# Designing a minibinder for an HSP90-like ATPase domain

A histidine sits in a loop of our target, with two acidic side chains on the helix just before it and a largely hydrophobic stretch nearby. That mixed surface belongs to a histidine kinase/HSP90-like ATPase domain-containing protein from a Clostridiales bacterium.

Here is the target: MLNQPAEISLKVPAEREYALVIRTALGGVSVLKNLDVDAMDDLRTAADEAFDCLMHQSRKARTVEMQVYDSATHLTVVFQADLDPDAAQDCPDITEISRAVLETLVAQADLSLCSCGCVSKITLTLPKAVAQLA

And here is our starting binder, 72 residues long: SREEEIKREMIRILETSKTAEERDRRLKELVKEKGVTKEDLVKIVVGVILPLRPTITYEFKVSLMIAVDSVN

The predicted pose of the binder on its target:
């Protein structure tokens, strides 16, 4: 995947209340990376959608880990779910809605499947100030 | 505008429906009445999700998806 260690790594229980912790952390990251207010809001909304998507797979997630990668050209935020292969749940699949929402909010959204067929990782990519420097 | 009216009606449905069954029925009627297409869905979902994101639920997204699919 990425060839560098994450700049920030945060793991939370896969429970709705912890979306606030993710949003707050991304607020801080957005300031440190000089994202404008609209990009900051879009990223936090995308994080909510990603978190929600990972929690509603056919296998129950125990935790979600967020990792932030900062490169010369991109800010990358990765959400990785720890899915319990033995804890099935009855969740209608809304992955295509989630993909469409995410693709509206960020430049690129990649949804990765585990061997079990669930979405276990969501990678959000935002371009950095390369265009602004030009 | 049509998009703003649809968003306003979706918010009203969320706020005033007493049961998930009532909410789902009202969403389906709205989608049918306004002719919401799959392409419209993304624009409208983003508009509703952004102002309501702390309260919007997985169950609501499922209901909306089903409503749009049933019309199209």
């Amino acid at each position: 995947m990425l060839n560098q260690p994450a700049e920030i790594s945060l793991k939370v229980p896969a429970e709705r209340e912890y979306a606030l912790v993710i949003r707050t952390a991304l607020g801080g990251v957005s300031v440190l990376k000089n994202l404008d207010v609209d990009a900051m809001d879009d990223l936090r909304t995308a994080a909510d959608e990603a978190f929600d998507c990972l929690m509603h797979q056919s296998r129950k997630a125990r935790t979600v880990e967020m990792q932030v990668y900062d490169s010369a050209t991109h800010l990358t935020v990765v959400f990785q779910a720890d899915l319990d292969p033995d804890a099935a749940q009855d969740c209608p699949d809304i992955t295509e809605i989630s993909r469409a929402v995410l693709e509206t909010l960020v430049a690129q959204a990649d949804l990765s499947l585990c061997s079990c067929g669930c979405v276990s990782k969501i990678t959000l990519t935002l371009p950095k100030a390369v265009a602004q420097l030009a | 505008s049509r998009e703003e009216e649809i968003k306003r009606e979706m918010i009203r449905i969320l706020e005033t429906s007493k049961t998930a069954e009532e909410r789902d029925r009202r969403l389906k009627e709205l989608v049918k009445e306004k002719g919401v297409t799959k392409e419209d869905l993304v624009k409208i979902v983003v508009g509703v999700i952004l102002p309501l994101r702390p309260t919007i639920t997985y169950e609501f997204k499922v209901s909306l998806m089903i409503a749009v699919d049933s019309v199209n």

Every structure and outcome here is computed, so however reasonable an effect on binding looks, nobody has measured it.

The histidine is the target's His56, and the acids are its Glu49 and Asp52. The binder faces the target with its third and fourth helices and the loop between them. A script chooses the mutations, and we compare each variant with the best so far, our working design. Mutated residues always belong to the binder, and the partners we name for them belong to the target.

## Phenylalanine in place of Tyr58

We begin on the fourth helix, where Tyr58 rests against His56, Cys91, Pro92 and Ile94 and hydrogen-bonds to the backbone of Pro92. With phenylalanine here, the variant is predicted to bind worse, and it has no reliable placement on the target. The missing hydroxyl is a natural suspect, though one substitution cannot establish that.

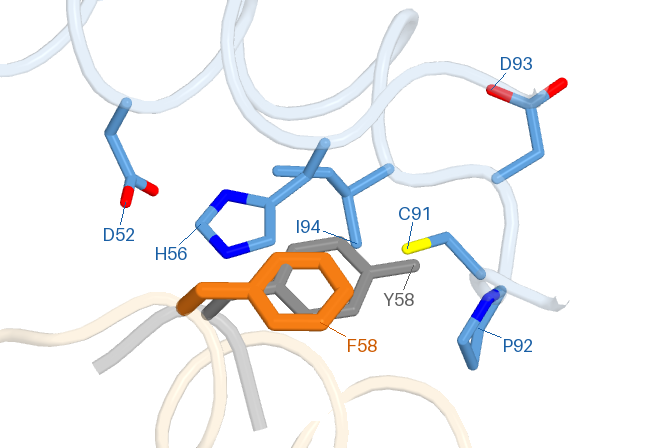
Phenylalanine (orange) in place of Tyr58 (gray), with target residues in blue, including His56, Pro92 and Ile94. The close-ups each come from a single predicted structure, whose polar contacts are dashed; only those that persist from model to model count as bonds in the text.

## Arginine in place of Tyr58

Now arginine replaces the same ring lying between His56 and Pro92. The prediction is for worse binding, again without a trustworthy pose. A long, flexible, charged chain may fit this spot poorly, even with Asp52 nearby.

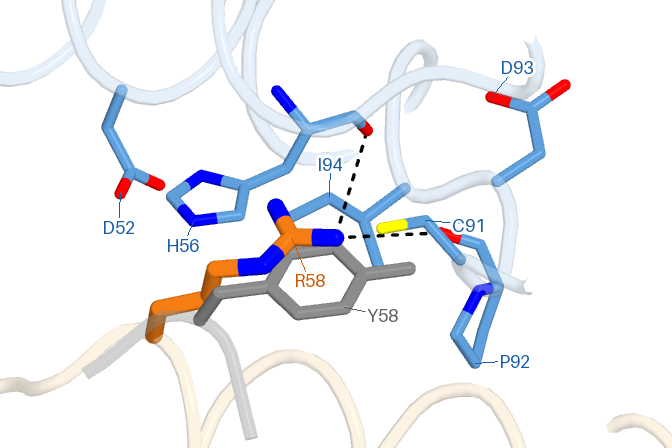
Arginine in place of Tyr58, near the target's Asp52, His56 and Pro92.

## Valine in place of Tyr58

Valine removes both the ring and its hydrogen bond to Pro92. This variant is predicted to bind about as well as the start, which remains our working design. Val58 packs against Asp52 and His56, while the binder's Val46 gains Ala100 and its Ile66 gains Pro92. So the tyrosine's hydrogen bond is dispensable, perhaps because a compact residue lets the binder settle differently.

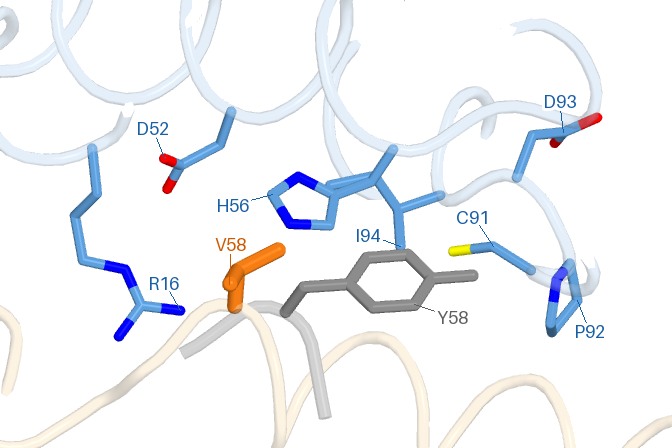
Valine in place of Tyr58, with the target's Asp52, His56, Pro92 and Ile94.

## Leucine, phenylalanine and valine in place of Val45, Pro54 and Lys61

Val45 grazes Val101, the backbone of Pro54 hydrogen-bonds to Arg16, and Lys61 forms salt bridges with Glu49 and Asp52 while leaning on Ile94. Changing all three gives a variant predicted to bind far worse. No dependable pose emerges. Leaving two acids without their lysine is a plausible cause, but the other mutations may contribute.

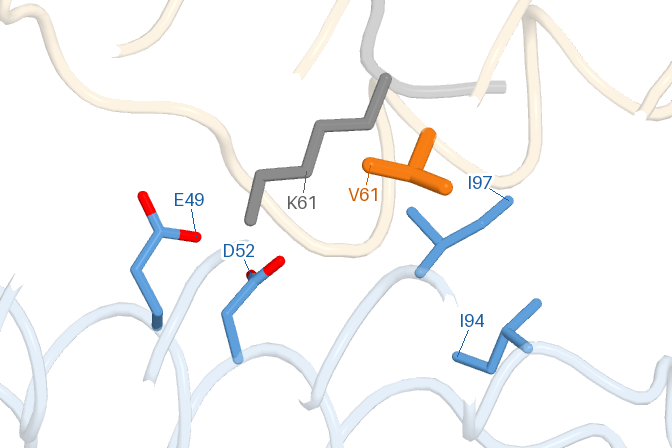
Valine in place of Lys61, beside the target's Glu49, Asp52 and Ile94.

## Glutamate, alanine and histidine in place of Arg12, Arg23 and Tyr58

Neither of these binder arginines has a steady partner, while Tyr58 still lies against His56 and Pro92. The combination is predicted to bind better, and it becomes the working design.

His58 hydrogen-bonds to Asp52 and His56 and packs against both, as well as Ile94. The binder's Val45 gains Ile97 and Val46 gains Ala100, while Val42 leaves Ala100 and Lys61 leaves Ile94. A small ring that can donate and accept hydrogen bonds seems suited to this polar corner. Still, we cannot credit it alone: the other two mutations make no contacts, but they lower the binder's net charge.

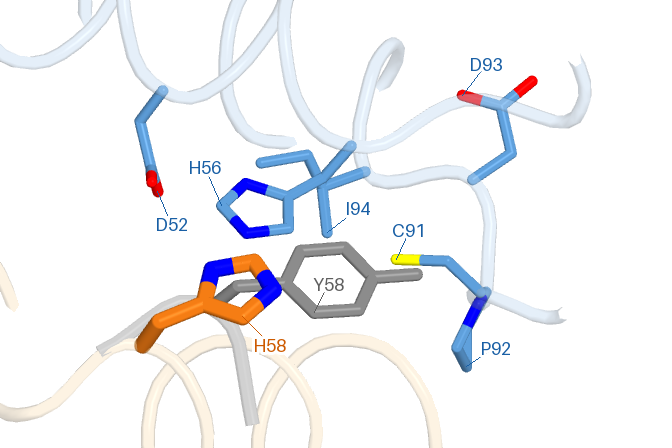
Histidine in place of Tyr58, among the target's Asp52, His56 and Ile94.

## Valine in place of Leu50, glutamate in place of Arg53 and Lys61

In the working design, Leu50 touches Leu105, Arg53 lies on Thr45 and pairs with Asp48, and Lys61 pairs with Glu49 and Asp52. Much worse binding is predicted for this variant, which cannot be placed with confidence. Two new negative charges facing an acidic helix probably cause repulsion, and shortening the leucine may add to the loss.

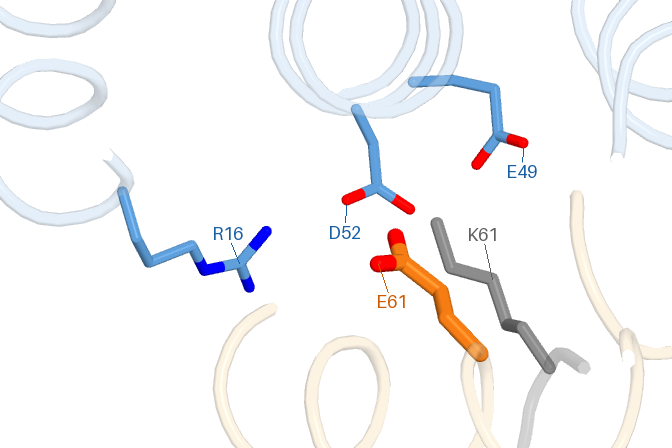
Glutamate in place of Lys61, laid onto the earlier pose beside the target's Glu49 and Asp52.

## Alanine in place of Ile49

On the third helix, Ile49 packs against Val101. Trimmed to alanine, it leaves a binder predicted to bind far worse, with no convincing pose. A methyl group presumably cannot fill the space against Val101, and the binder's own packing may suffer too.

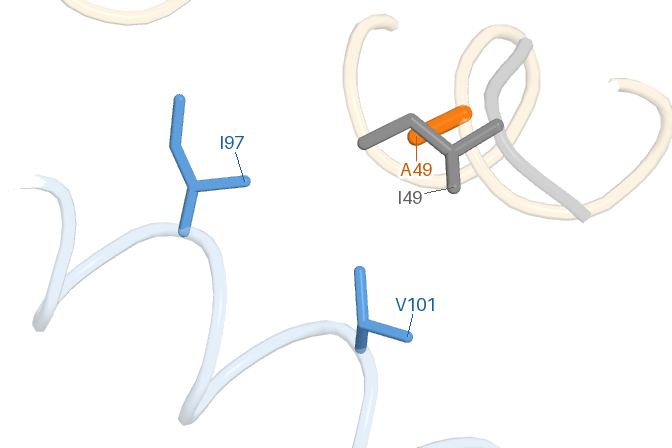
Alanine in place of Ile49, facing the target's Ile97 and Val101.

## Leucine in place of Val46

One turn away, Val46 nestles against Ala100 and Val101. The leucine variant is predicted to bind worse, and its position on the target is uncertain. Both side chains are hydrophobic, so the likely problem is shape: closely packed helices leave little room for extra length.

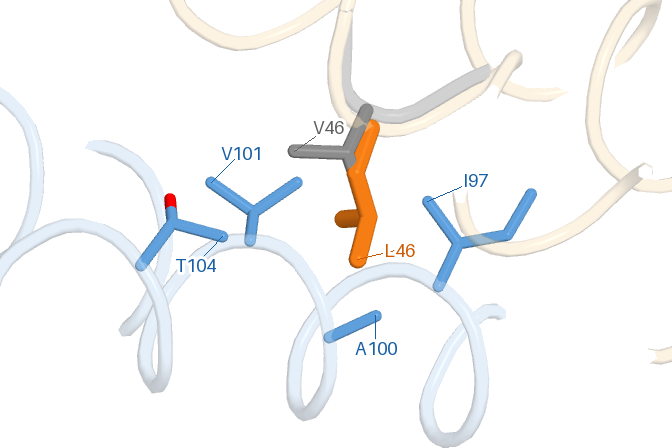
Leucine in place of Val46, laid onto the earlier pose near the target's Ala100, Val101 and Thr104.

## Methionine in place of Glu3

Glu3, on the first helix, has no lasting contact with the target. With methionine, the binder is predicted to bind better, so we carry this mutation forward. Met3 has no partner either, and the only addition is packing between the binder's Arg53 and the target's Asp48. The contacts do not really explain this gain.

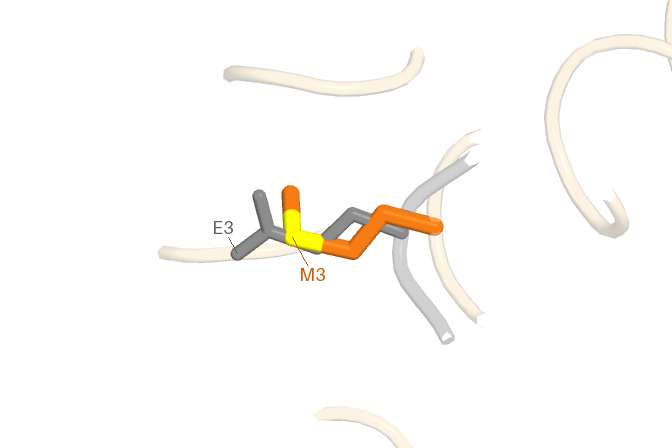
Methionine in place of Glu3, with no target residue close enough to draw.

## Threonine, serine and glutamine in place of Val46, His58 and Val62

Here Val46 touches Ala100 and Val101, His58 hydrogen-bonds to His56 and touches Ile94, and Val62 sits on Pro92. Together these mutations are predicted to make binding far worse, and no credible pose remains. Two hydrophobic contacts turn polar and a ring disappears, so the damage could come from any of them.

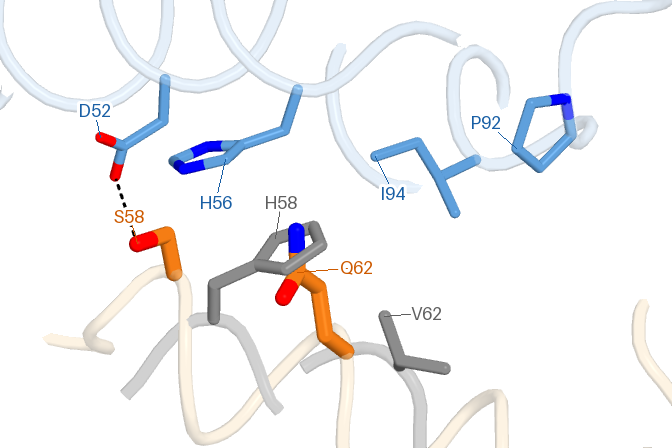
Serine in place of His58 and glutamine in place of Val62, near the target's Asp52, His56, Pro92 and Ile94.

## Arginine in place of Lys38

Lys38, on the third helix, holds no steady partner. The arginine variant is predicted to bind better and takes over as the working design. Arg38 forms a salt bridge with Glu96. The charge is unchanged, so arginine's longer reach and broader hydrogen-bonding tip probably make the difference.

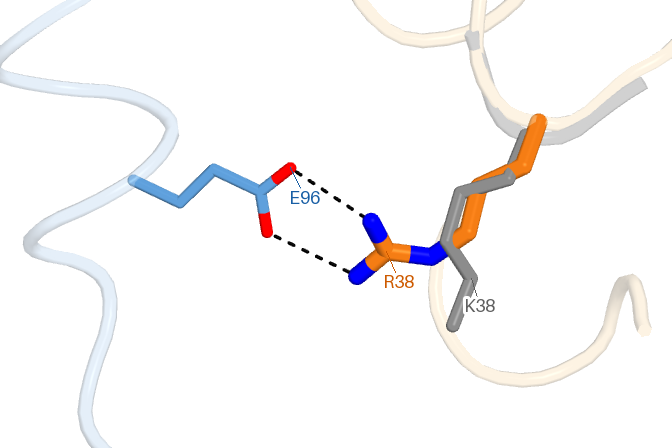
Arginine in place of Lys38, beside the target's Glu96.

## Valine in place of Leu41

Leu41 also makes no consistent contact with the target. For valine, the prediction is far worse binding. Val41 just brushes Ile97, and the binder's His58 loses its hydrogen bond to Asp52. Those changes hardly explain so large a drop; perhaps the leucine supports the binder's fold.

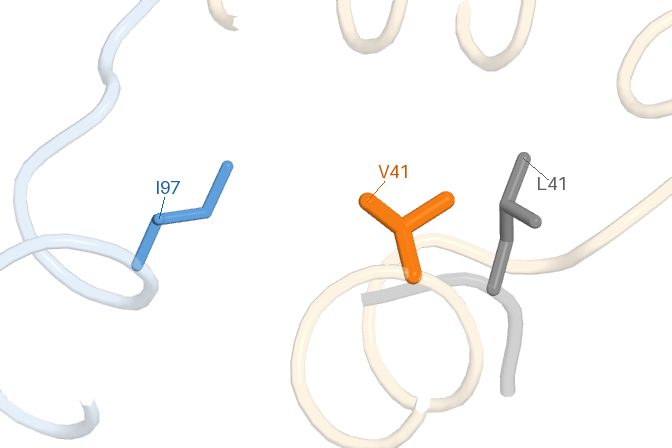
Valine in place of Leu41, near the target's Ile97, with the old binder laid onto the new pose.

## Tyrosine in place of Arg38

We return to Arg38 and its salt bridge with Glu96. Tyrosine here is predicted to bind worse, and it finds no stable partner. Taken with lysine, this suggests that the position needs both positive charge and the right geometry.

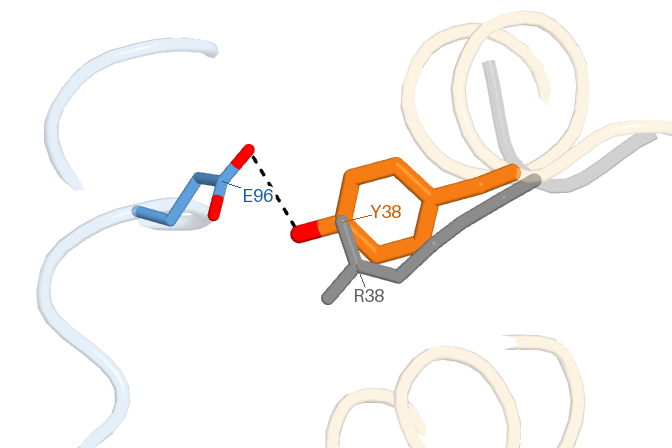
Tyrosine in place of Arg38, beside the target's Glu96.

## Valine, leucine and isoleucine in place of Leu50, Arg53 and Leu64

Leu50 touches Leu105, Arg53 lies along Thr45 and Asp48 and now pairs with Glu49, and Leu64 skims Ile97. This variant is predicted to bind much worse.

Val50 packs on Val101 and Thr104 instead, Leu53 keeps only Thr45, and Ile64 has no steady contact. The binder's Val68 gains Ile97, but His58 loses Ile94 and its hydrogen bond to Asp52, and Val62 loses Pro92. The added hydrophobic contacts apparently cannot repay the lost salt bridge and looser packing, though we cannot separate the three mutations.

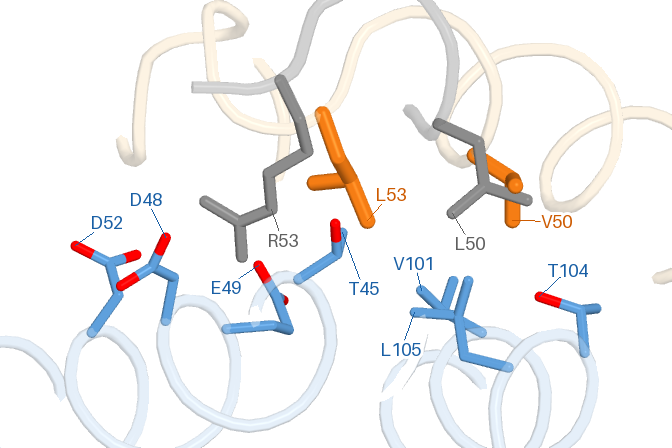
Leucine in place of Arg53 and valine in place of Leu50, with the target's Thr45, Glu49, Val101 and Leu105.

## Isoleucine, leucine and methionine in place of Val42, Lys61 and Leu64

Val42 lightly touches Glu96 and Ala100, Lys61 bridges Glu49 and Asp52 and is back against Ile94, and Leu64 grazes Ile97. Predicted binding is far worse with this trio.

The binder shifts. Ile42, Leu61 and Leu41 gather on the target's Ile97, Ile42 also meets Glu96, and Met64 has no regular partner. His58 gains Cys53 and a backbone hydrogen bond to Asp52. Meanwhile, Arg38 loses Glu96, and both Val46 and Ile49 lose Val101. Without the lysine's anchor, the binder may slide out of register, although the bulkier Ile42 could also push it.

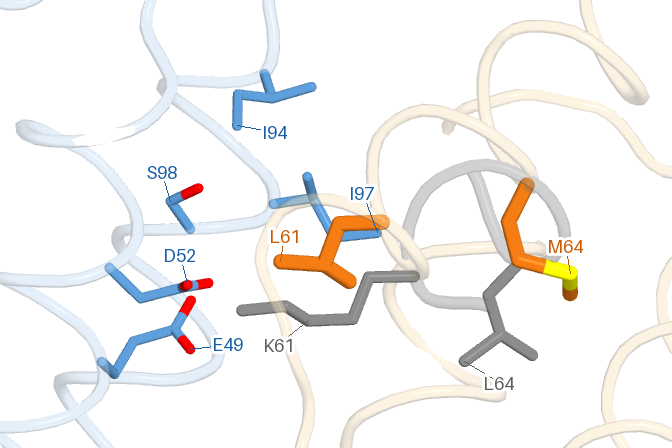
Leucine in place of Lys61 and methionine in place of Leu64, near the target's Glu49, Asp52 and Ile97.

## Glutamine, glycine and proline in place of Arg38, Leu50 and Lys61

These residues hold Glu96, Leu105 and the Glu49–Asp52 pair, respectively. The variant is predicted to bind far worse, with no reliable pose. It gives up two positive charges and a hydrophobic side chain, and glycine and proline both tend to destabilize helices, so several causes are likely.

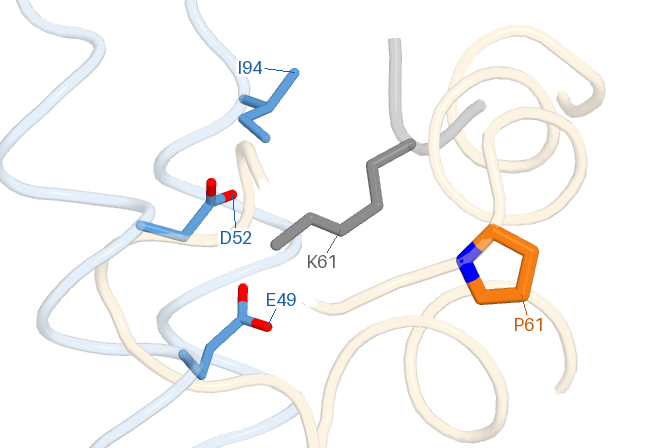
Proline in place of Lys61, laid onto the earlier pose beside the target's Glu49, Asp52 and Ile94.

## Tyrosine in place of Leu64

Leu64 makes only a glancing contact with Ile97. With tyrosine, far worse binding is predicted, and the binder has no clear placement. That faint contact explains little, but a large polar ring may crowd the interface or the binder's core.

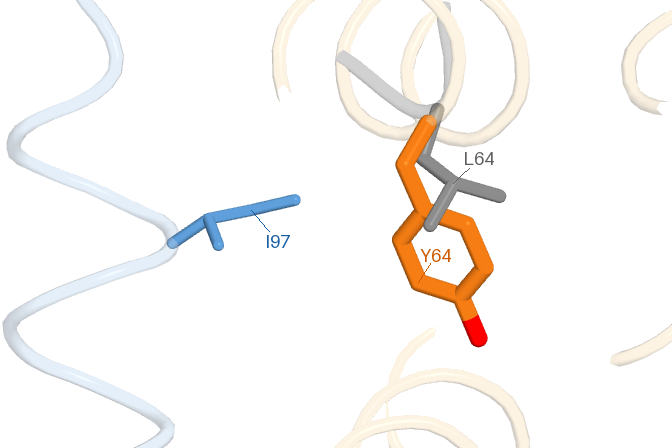
Tyrosine in place of Leu64, near the target's Ile97.

## Alanine in place of Pro51

Pro51, near the end of the third helix, has no steady contact with the target. The alanine variant is predicted to bind far better, and we adopt it. Ala51 has no partner either, but the binder's Arg53 gains a hydrogen bond to Thr45. Alanine restores a backbone NH that proline lacks, which may regularize the helix and help position the following loop.

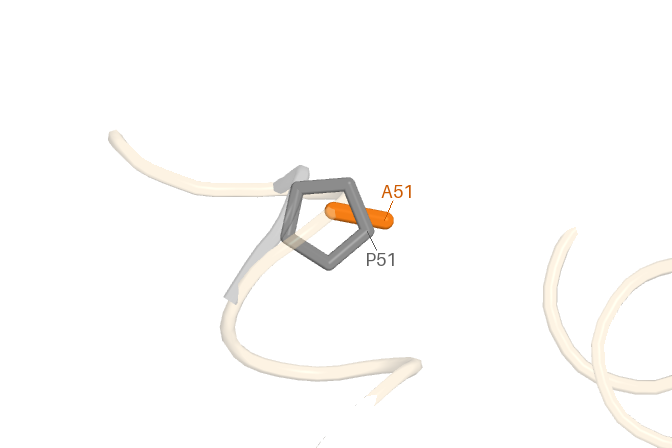
Alanine in place of Pro51, with no target residue near enough to show.

## Alanine in place of Lys61

Lys61 still pairs with Glu49 and Asp52 and rests on Ile94. Alanine alone at this position is predicted to bind far worse. Ala61 scarcely reaches Ile94, and the binder's Val46 loses Thr104. This mutation isolates the lysine, and its salt bridges and packing are probably what is missed, consistent with every other replacement there.

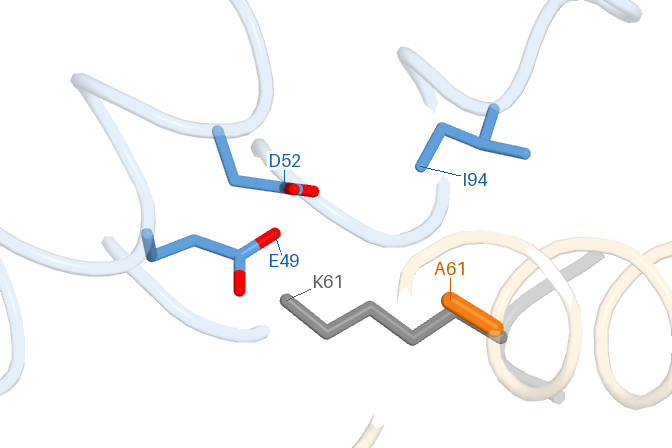
Alanine in place of Lys61, beside the target's Glu49, Asp52 and Ile94.

## The resulting design

The best design overall carries Met3, Glu12, Ala23, Arg38, Ala51 and His58. It is predicted to bind far better than the start, with a confidently modelled interface.

Its sequence is: SRMEEIKREMIEILETSKTAEEADRRLKELVKEKGVTREDLVKIVVGVILALRPTITHEFKVSLMIAVDSVN

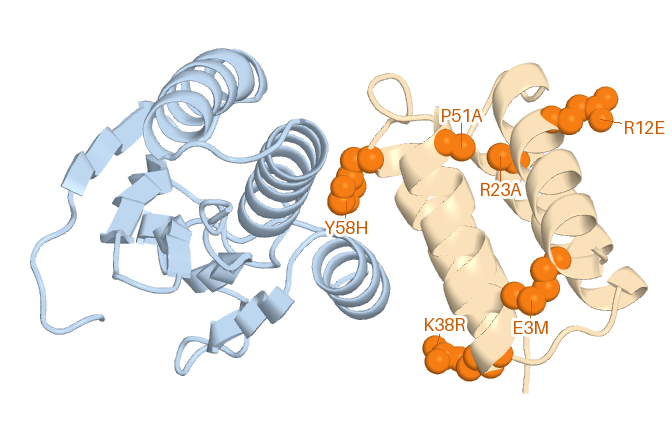
The final complex, with the target in pale blue, the binder in pale orange and side chains that differ from the start as orange spheres.

## What this target wants

The predictions favor positive charge opposite the target's acids: lysine at binder position 61 for Glu49 and Asp52, and arginine at 38 for Glu96. They also favor Arg53 against Thr45 and a compact His58 hydrogen-bonding to Asp52 and His56, though neither is tested alone.

For the hydrophobic stretch, they favor closely fitted aliphatic side chains. The binder's Val46 meets Ala100, Val101 and Thr104, its Ile49 meets Val101, and its Leu50 meets Leu105. Val45, Val62 and Met65 cover the target's Pro92, Ile94 and Ile97. The binder's Asp69 remains close to the target's Glu96, a possible repulsion that is untested.

Behind the interface, the predictions favor alanine over proline at 51 and keeping leucine at 41 and 64. They argue against removing the charge at 61 or 38, shrinking 49, enlarging 46, or placing phenylalanine or arginine at 58.